# Single substitutions in a minibinder against the protease Prp

The starting design was a helical minibinder of 82 residues that laid its second and third helices against a largely helical surface of Prp, a ribosomal processing cysteine protease from Bacillota. All structures and binding outcomes described here were computed predictions, and none was measured in an experiment.

Target sequence: MIKIKIEETNEHIHIEVKGHANYNIVGQDIVCSAISALLQTLCYSLEELTIDKVNVSLESGNSFVSIYKPHCKSRTLVGSFFIGCREIANLYSDYVEVVKTKDE

Starting design: SNKSAKELIEEFEELVEELEGLGEKGAGKKWAKPYKEMIKDLKKAAEEDDDSEEIQKAVKALAKAGIKQLKAIIKEMKKLMQ

Computed backbone of the complex, before any changes:
């Protein structure tokens, strides 16, 4: 199972992506492939479209993204990542779990 | 809901091409690469298991997720170009 945790505060956004889906019906984990693509694209879009400071570690089965003092563009991009992950989790809840928390 | 996995993958590819065209030289290719790898895997799965309802649903859901993220990113890029 992939566990995706998104924690948002006024000063920080932290995203963790841990585990493996193990969706191997076709000999390929297309669920892991999709989550990886969404995460990588989020990172590239944060770099190119925002001025926010971002700390990234992309490793198989254990990745994180931290955004310091995020502005509205970063929050929108994280929102699109969450929506994409949630669509996958809604259909494949045995393979992907997404939790988003806000501290306001 | 009426779109096939193949039709959704085609829509996804069109958006990836749009993304490539919006970035400054080199930037769009960097962004497109993870999606192109994802699309390659989705195409293989959909073609090799075209009779599998489970695989077709998986491919559709994953393509939709990519399409939604891409649309949001393209919208933000177009705002910056104005």
């Amino acid at each position: 199972m992939i566990k995706i945790k998104i924690e948002e505060t006024n000063e920080h956004i932290h995203i963790e992506v841990k585990g493996h889906a193990n969706y191997n019906i076709v000999g390929q984990d297309i669920v892991c492939s999709a989550i990886s693509a969404l995460l990588q694209t989020l990172c590239y879009s944060l770099e190119e479209l925002t001025i926010d400071k971002v700390n990234v570690s992309l490793e198989s089965g254990n990745s994180f993204v931290s955004i310091y003092k995020p502005h509205c563009k970063s929050r929108t991009l994280v929102g699109s990542f969450f929506i994409g992950c949630r669509e996958i989790a809604n259909l494949y809840s045995d393979y992907v779990e997404v939790v988003k928390t806000k501290d306001e | 809901s009426n779109k096939s996995a193949k039709e959704l993958i085609e829509e996804f590819e069109e958006l990836v091409e749009e993304l490539e065209g919006l970035g400054e030289k080199g930037a769009g290719k960097k962004w497109a690469k993870p999606y192109k790898e994802m699309i390659k895997d989705l195409k293989k799965a959909a073609e090799e298991d075209d009779d599998s309802e489970e695989i077709q649903k998986a491919v559709k859901a994953l393509a939709k997720a990519g399409i939604k993220q891409l649309k949001a990113i393209i919208k933000e890029m177009k705002k910056l170009m104005q």

Along binder helix 2, Trp31 lay against target Tyr44, Glu48 and Leu49, binder Met38 covered target Ala34 and Ala37, and binder Asp41 formed a hydrogen bond with target Ser33. Along helix 3, binder Leu62 sat among target Ile30, Val31, Ala34 and Ile88, binder Lys68 formed a salt bridge with target Glu87, and binder Gln69 was hydrogen-bonded to the backbone of target Leu38. This design served as the initial running best.

## 1. G66W

The G66W variant was predicted to bind the target worse. Binder Gly66, in helix 3, had only grazed target Leu38, and with tryptophan there the binder could not be placed reliably on the target. The helix probably ran too close to the target to admit a large ring. Glycine was retained.

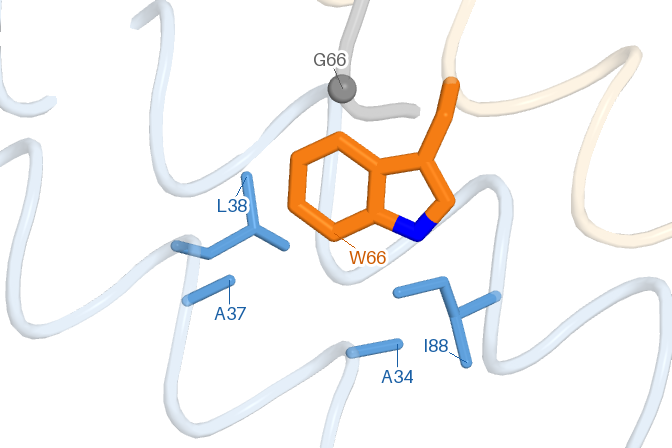
G66W, with the old residue in gray, the new side chain in orange and target Ala34, Ala37, Leu38 and Ile88 in blue. Throughout, dashed lines are the polar contacts of just the one model drawn; the discussion ignores those that don't recur across predictions.

## 2. K57H

Against the target, the K57H variant was predicted to perform on par with the running best. Lysine and histidine at this helix 3 position both made only marginal contact with target Tyr92, which suggested that neither contributed much. Lysine stayed.

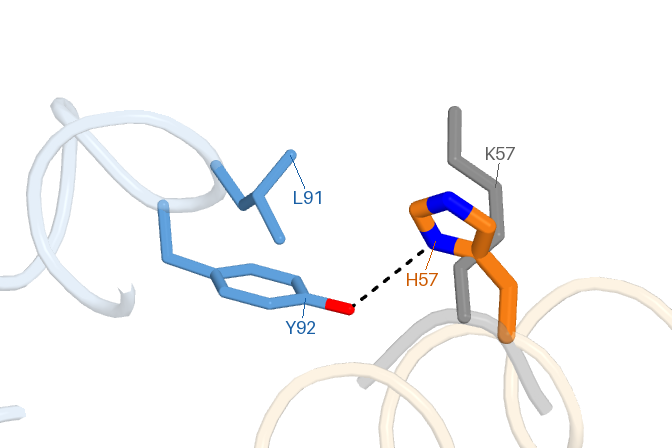
K57H beside target Leu91 and Tyr92.

## 3. E54F

The computed outcome of E54F was flat for binding. Binder Glu54, in helix 3, had rested on target loop residue Ile25, whereas phenylalanine leaned on target Tyr92. Binder Ile55 and Ala58 also lost their packing against target Ile25 and Tyr23, respectively. The new aromatic contact may simply have offset these losses, and the substitution was not kept.

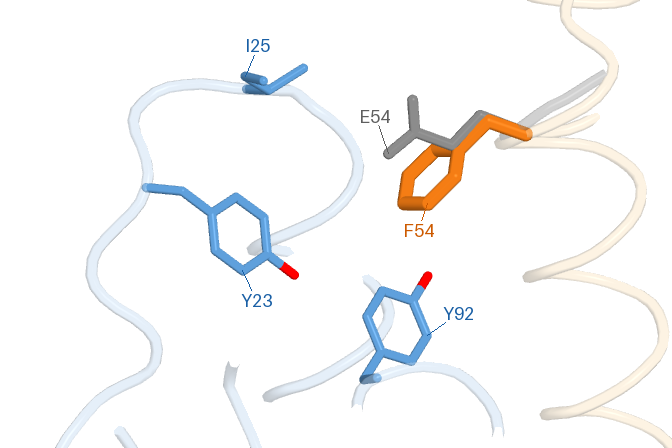
E54F with target Tyr23, Ile25 and Tyr92.

## 4. E54A

The E54A variant was expected to bind about as well as the running best. Alanine gave up the packing on target Ile25 and only brushed target Tyr23 and Tyr92, while binder Lys57 gained a backbone hydrogen bond to target Tyr92. With both large and small replacements tolerated, the glutamate appeared dispensable, although it remained in the design.

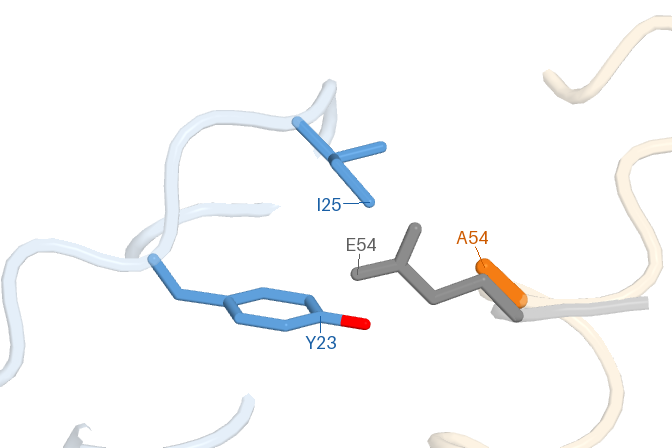
E54A near target Tyr23 and Ile25.

## 5. A72I

In the prediction, the A72I variant performed far better than the running best. Binder Ala72, in helix 3, had scarcely reached target Ser80, but isoleucine packed against it. Further along the helix, binder Lys64 and Ala65 gained contact with target Glu87, and binder Lys68 with target Ile83. The larger aliphatic side chain probably filled a gap and helped seat this stretch of helix. A72I was carried forward.

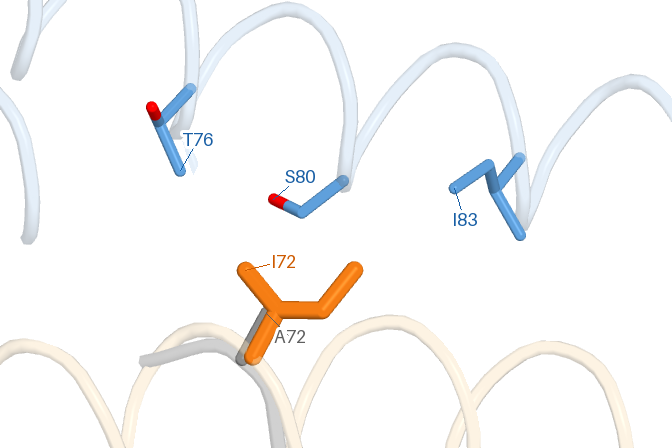
A72I with target Thr76, Ser80 and Ile83.

## 6. I72Y

Compared with the running best, I72Y gave a strongly negative computed outcome. Tyrosine still met target Ser80 and also reached target Ile83, and some contacts formed elsewhere. However, binder Gln69 lost its hydrogen bond to the target Leu38 backbone, and binder Lys64 and Ala65 lost their packing on target Glu87 and Gly84, respectively. The ring was probably too bulky to fit without disturbing its neighbors. Isoleucine was retained.

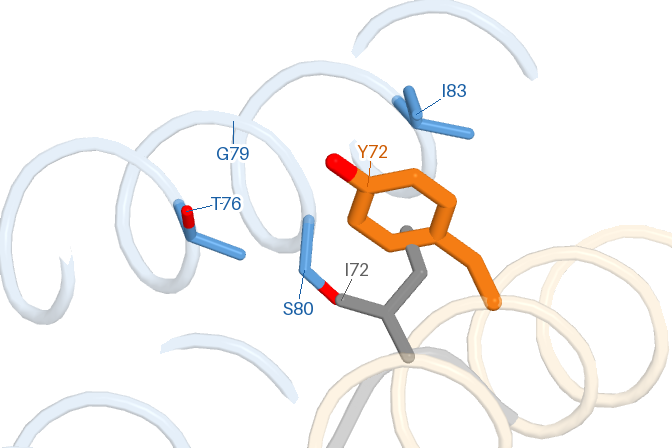
I72Y with target Thr76, Gly79, Ser80 and Ile83.

## 7. L62F

The L62F variant was modelled as binding the target worse. Binder Leu62 had occupied a hydrophobic patch formed by target Ile30, Ala34 and Ile88. Phenylalanine kept these partners and added target Val31 and Tyr92, so the contacts alone did not explain the decline. A rigid, flat ring may have matched the patch less well than leucine, which stayed.

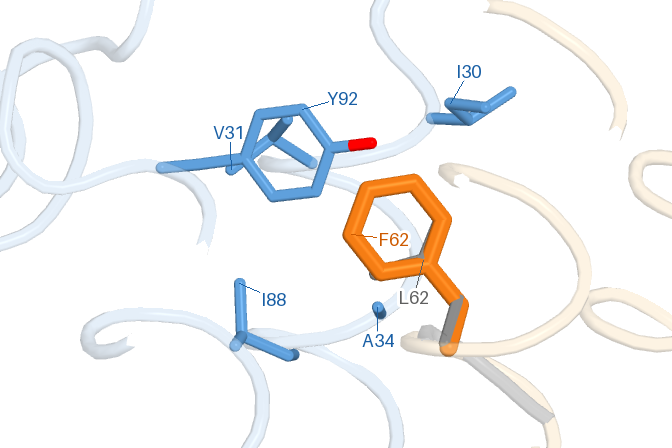
L62F among target Ile30, Val31, Ala34, Ile88 and Tyr92.

## 8. Q69M

Against the target, the Q69M variant was predicted to perform worse than the running best. Binder Gln69 had packed against target Leu38, Thr41 and Ser80 while hydrogen-bonding to the Leu38 backbone. Methionine lay against target Leu38, Gly84 and Ile88 without that bond, and several helix 2 contacts were rearranged. Nonpolar packing apparently did not compensate for a well-placed amide, and glutamine was kept.

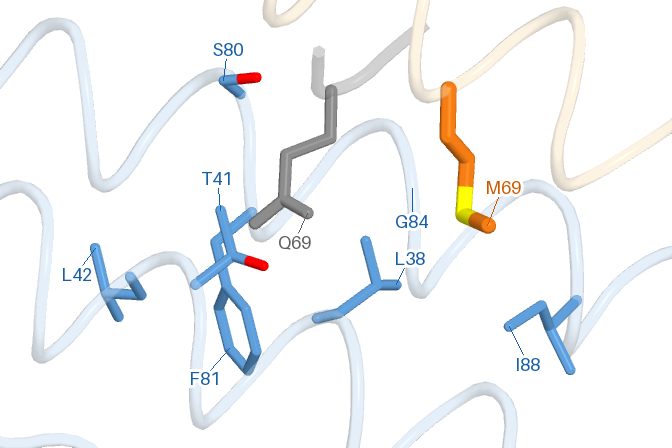
Q69M with target Leu38, Thr41, Ser80, Gly84 and Ile88.

## 9. P34V

For P34V, the computed effect on binding was neutral. Valine met the same target residues as proline, namely Ala37, Gln40 and Tyr44, and binder Ala45 gained contact with target Ile30. Either compact nonpolar residue seemed adequate at this helix 2 position, and proline remained.

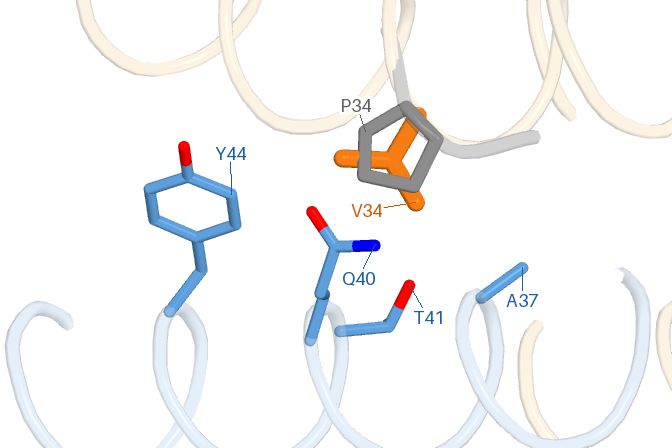
P34V facing target Ala37, Gln40, Thr41 and Tyr44.

## 10. M38A

The M38A variant was predicted to bind the target far worse. Binder Met38 had covered target Ala34 and Ala37, and shortening it to alanine left no dependable model of the complex. Because those target side chains are so small, the binder probably had to supply the nonpolar bulk between the helices. The substitution was dropped.

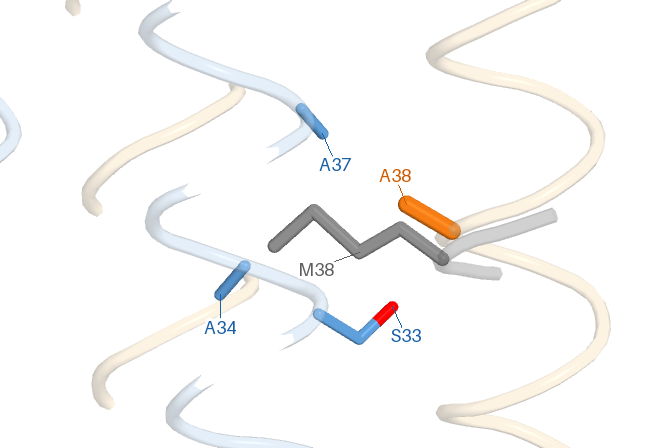
M38A opposite target Ser33, Ala34 and Ala37.

## 11. Q69S

As modelled, the Q69S variant performed worse than the running best. Serine made only glancing contact with target Leu38, Ser80 and Gly84, and the hydrogen bond to the target backbone disappeared. Elsewhere, contacts were both gained and lost. Polarity alone seemed insufficient without the reach of glutamine, which was retained.

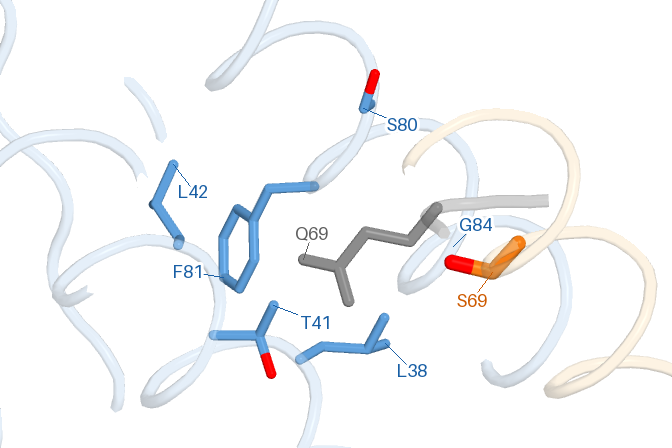
Q69S with target Leu38, Thr41, Ser80 and Gly84.

## 12. M38L

Relative to the running best, M38L left computed binding flat. Leucine preserved the packing on target Ala34 and Ala37 and extended it to target Ser33. Together with the alanine result, this suggested that the position needed a sizeable hydrophobic side chain, though not methionine specifically. The running best was unchanged.

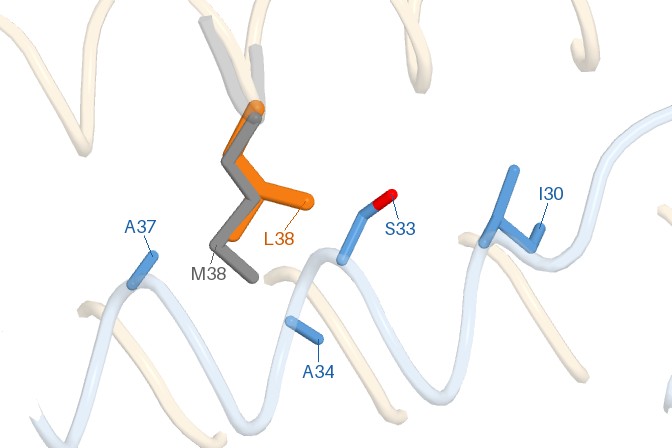
M38L with target Ile30, Ser33, Ala34 and Ala37.

## 13. D49H

The D49H variant was predicted to bind the target better. Binder Asp49, in the loop between helices 2 and 3, had made no persistent contact, whereas histidine rested on target loop residue Val26. Binder Ala45 also reached that valine, and binder Ala61 packed against target Tyr92. A largely uncharged ring probably suited the nonpolar valine better than a carboxylate did. D49H was carried forward alongside A72I.

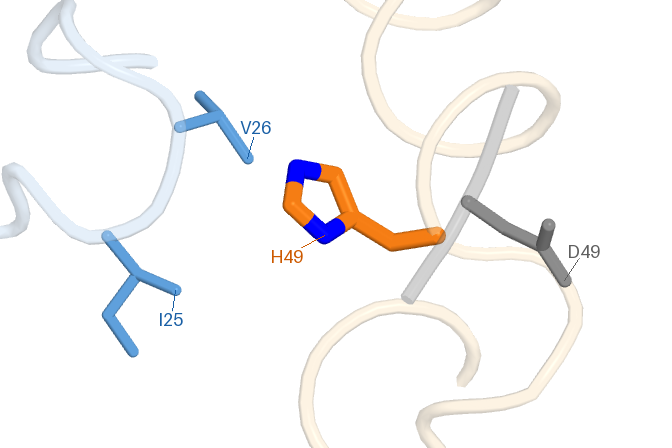
D49H beside target Ile25 and Val26.

## 14. D41S

Against the target, the D41S variant was expected to perform far worse than the running best. In that design, binder Asp41 formed hydrogen bonds with target Gln28 and Ser33. Serine made neither bond and merely skimmed target Ile30 and Ser33. Binder Ala45 and Ile55 also lost their packing on target Val26 and Ile25, respectively, so the aspartate may have helped hold the binder against this target loop. It was retained.

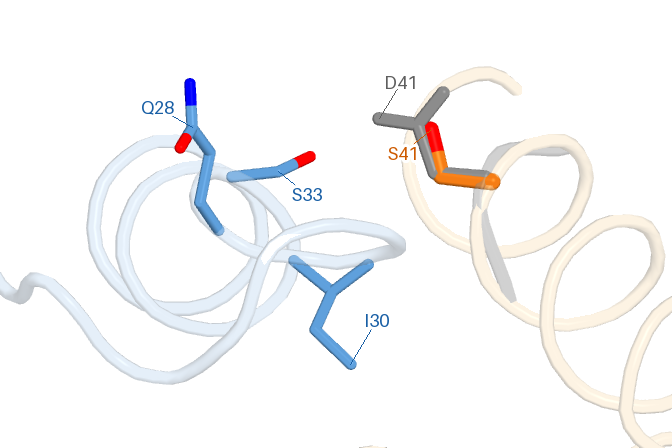
D41S with target Gln28, Ile30 and Ser33.

## 15. W31I

The computed outcome of W31I was strongly positive for binding. In the running best, binder Trp31 had packed only against target Glu48, but isoleucine engaged target Tyr44, Ser45, Glu48 and Leu49. Target Glu48 also gained packing from binder Ala27 and a salt bridge with binder Lys30. The smaller, branched side chain probably let this end of helix 2 fit more closely, outweighing the loss of the bond from binder Asp41 to target Ser33 and of the contact between binder Ala45 and target Val26. W31I was carried forward.

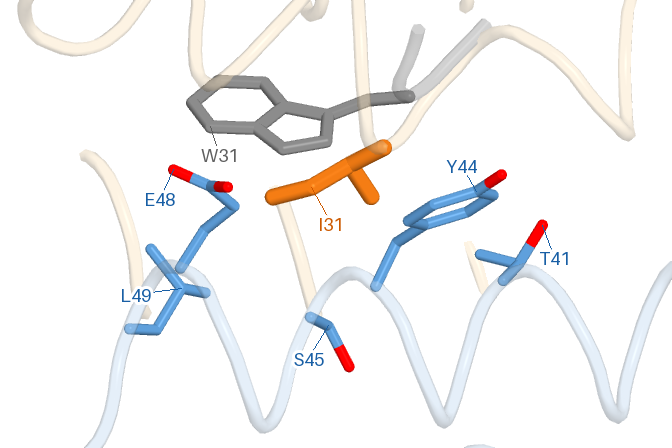
W31I with target Thr41, Tyr44, Ser45, Glu48 and Leu49.

## 16. I72V

The I72V variant was modelled as binding the target about as well as the running best. Valine packed against target Ser80, as isoleucine had. Given the results for alanine and tyrosine, the site appeared to suit a branched aliphatic residue of intermediate size. Isoleucine stayed.

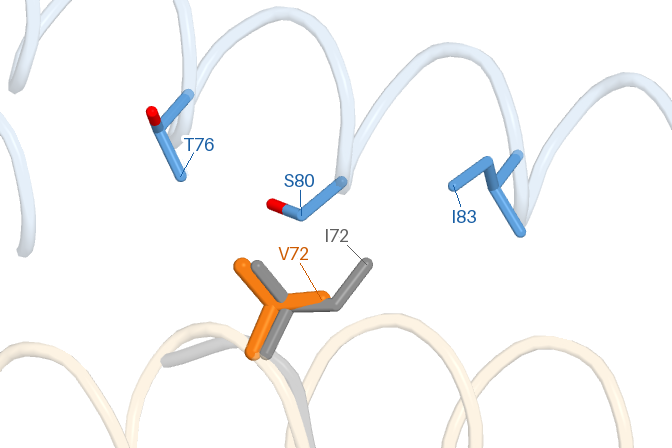
I72V near target Thr76, Ser80 and Ile83.

## 17. Q69H

In the prediction, the Q69H variant performed worse than the running best. Histidine kept the packing on target Leu38, Thr41 and Ser80 but not the hydrogen bond to the Leu38 backbone. Binder Lys64 and Ala65 also lost contact with target Glu87 and Gly84, respectively. Methionine, serine and histidine all lacked the backbone bond, making its loss the likeliest shared cause. Glutamine was kept.

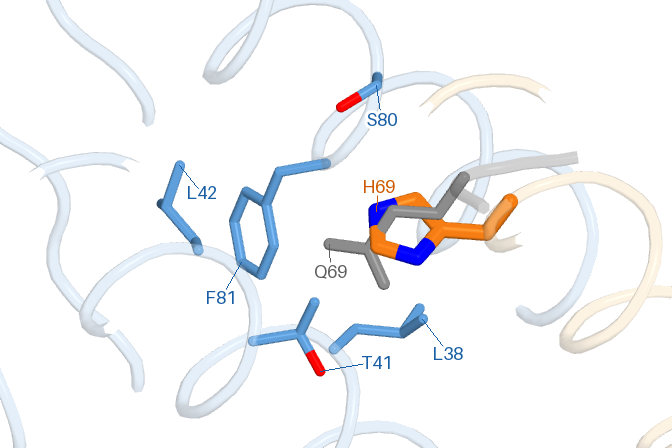
Q69H with target Leu38, Thr41, Leu42, Ser80 and Phe81.

## 18. K30E

Compared with the running best, K30E had a neutral computed outcome. The charge reversal in helix 2 removed the salt bridge to target Glu48 and left only faint contact with target Tyr44 and Glu48. That ion pair therefore seemed to add little, as is common for salt bridges exposed to water. Lysine remained.

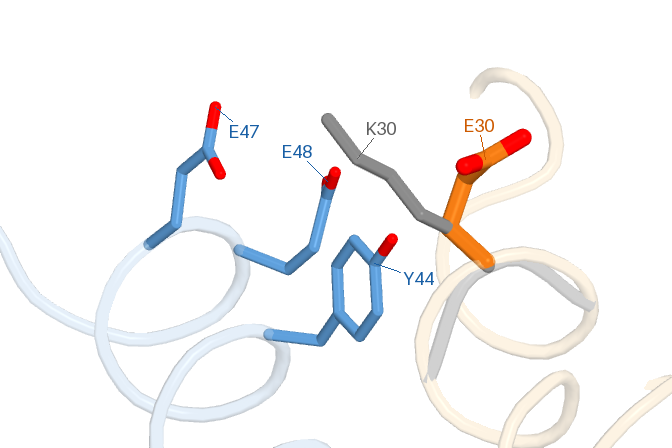
K30E near target Tyr44, Glu47 and Glu48.

## 19. Y35L

The Y35L variant was predicted to bind the target about equally well. Both side chains at this helix 2 position lay against target Thr41, which suggested that neither the aromatic ring nor its hydroxyl was required. Tyrosine was retained.

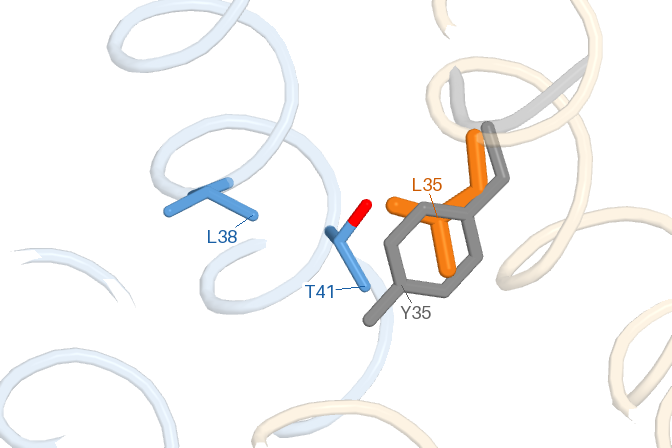
Y35L beside target Leu38 and Thr41.

## The final design and what the predictions favored

The best design overall combined W31I+D49H+A72I. It was predicted to bind far better than the starting design, and its interface was modelled with confidence.

Final design: SNKSAKELIEEFEELVEELEGLGEKGAGKKIAKPYKEMIKDLKKAAEEHDDSEEIQKAVKALAKAGIKQLKIIIKEMKKLMQ

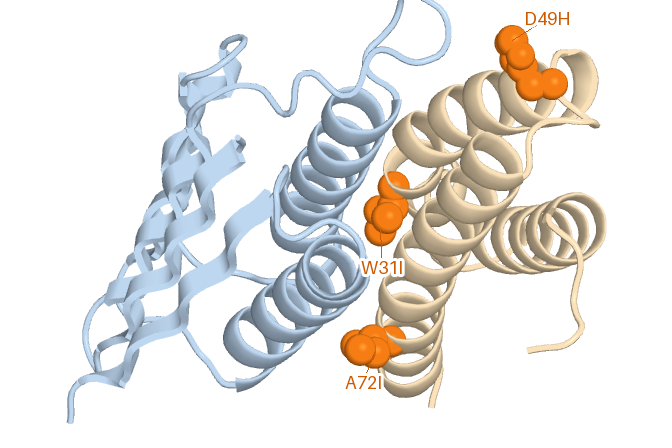
The final complex, with the target in pale blue, the binder in pale orange and the side chains from W31I+D49H+A72I as orange spheres.

The predictions favored hydrophobic side chains sized to their sites along both helices. On helix 2, these were isoleucine at binder position 31, against target Tyr44, Ser45, Glu48 and Leu49, and methionine or leucine at position 38, over target Ala34 and Ala37. On helix 3, they were leucine at binder position 62, in the patch around target Ile30 and Ile88, and isoleucine or valine at position 72, against target Ser80. Histidine at binder position 49 extended the interface to target Val26.

Among polar residues, the predictions favored binder Gln69, with its hydrogen bond to the target Leu38 backbone. They also preferred aspartate to serine at binder position 41, although its hydrogen bonds did not persist in the final model. Binder positions 30, 34, 35, 54 and 57 tolerated the substitutions tried. The changes to avoid, by these predictions, were large aromatic rings at binder positions 31, 62, 66 and 72, shortened side chains at 38 and 41, and replacements of Gln69 that gave up its bond to the target backbone.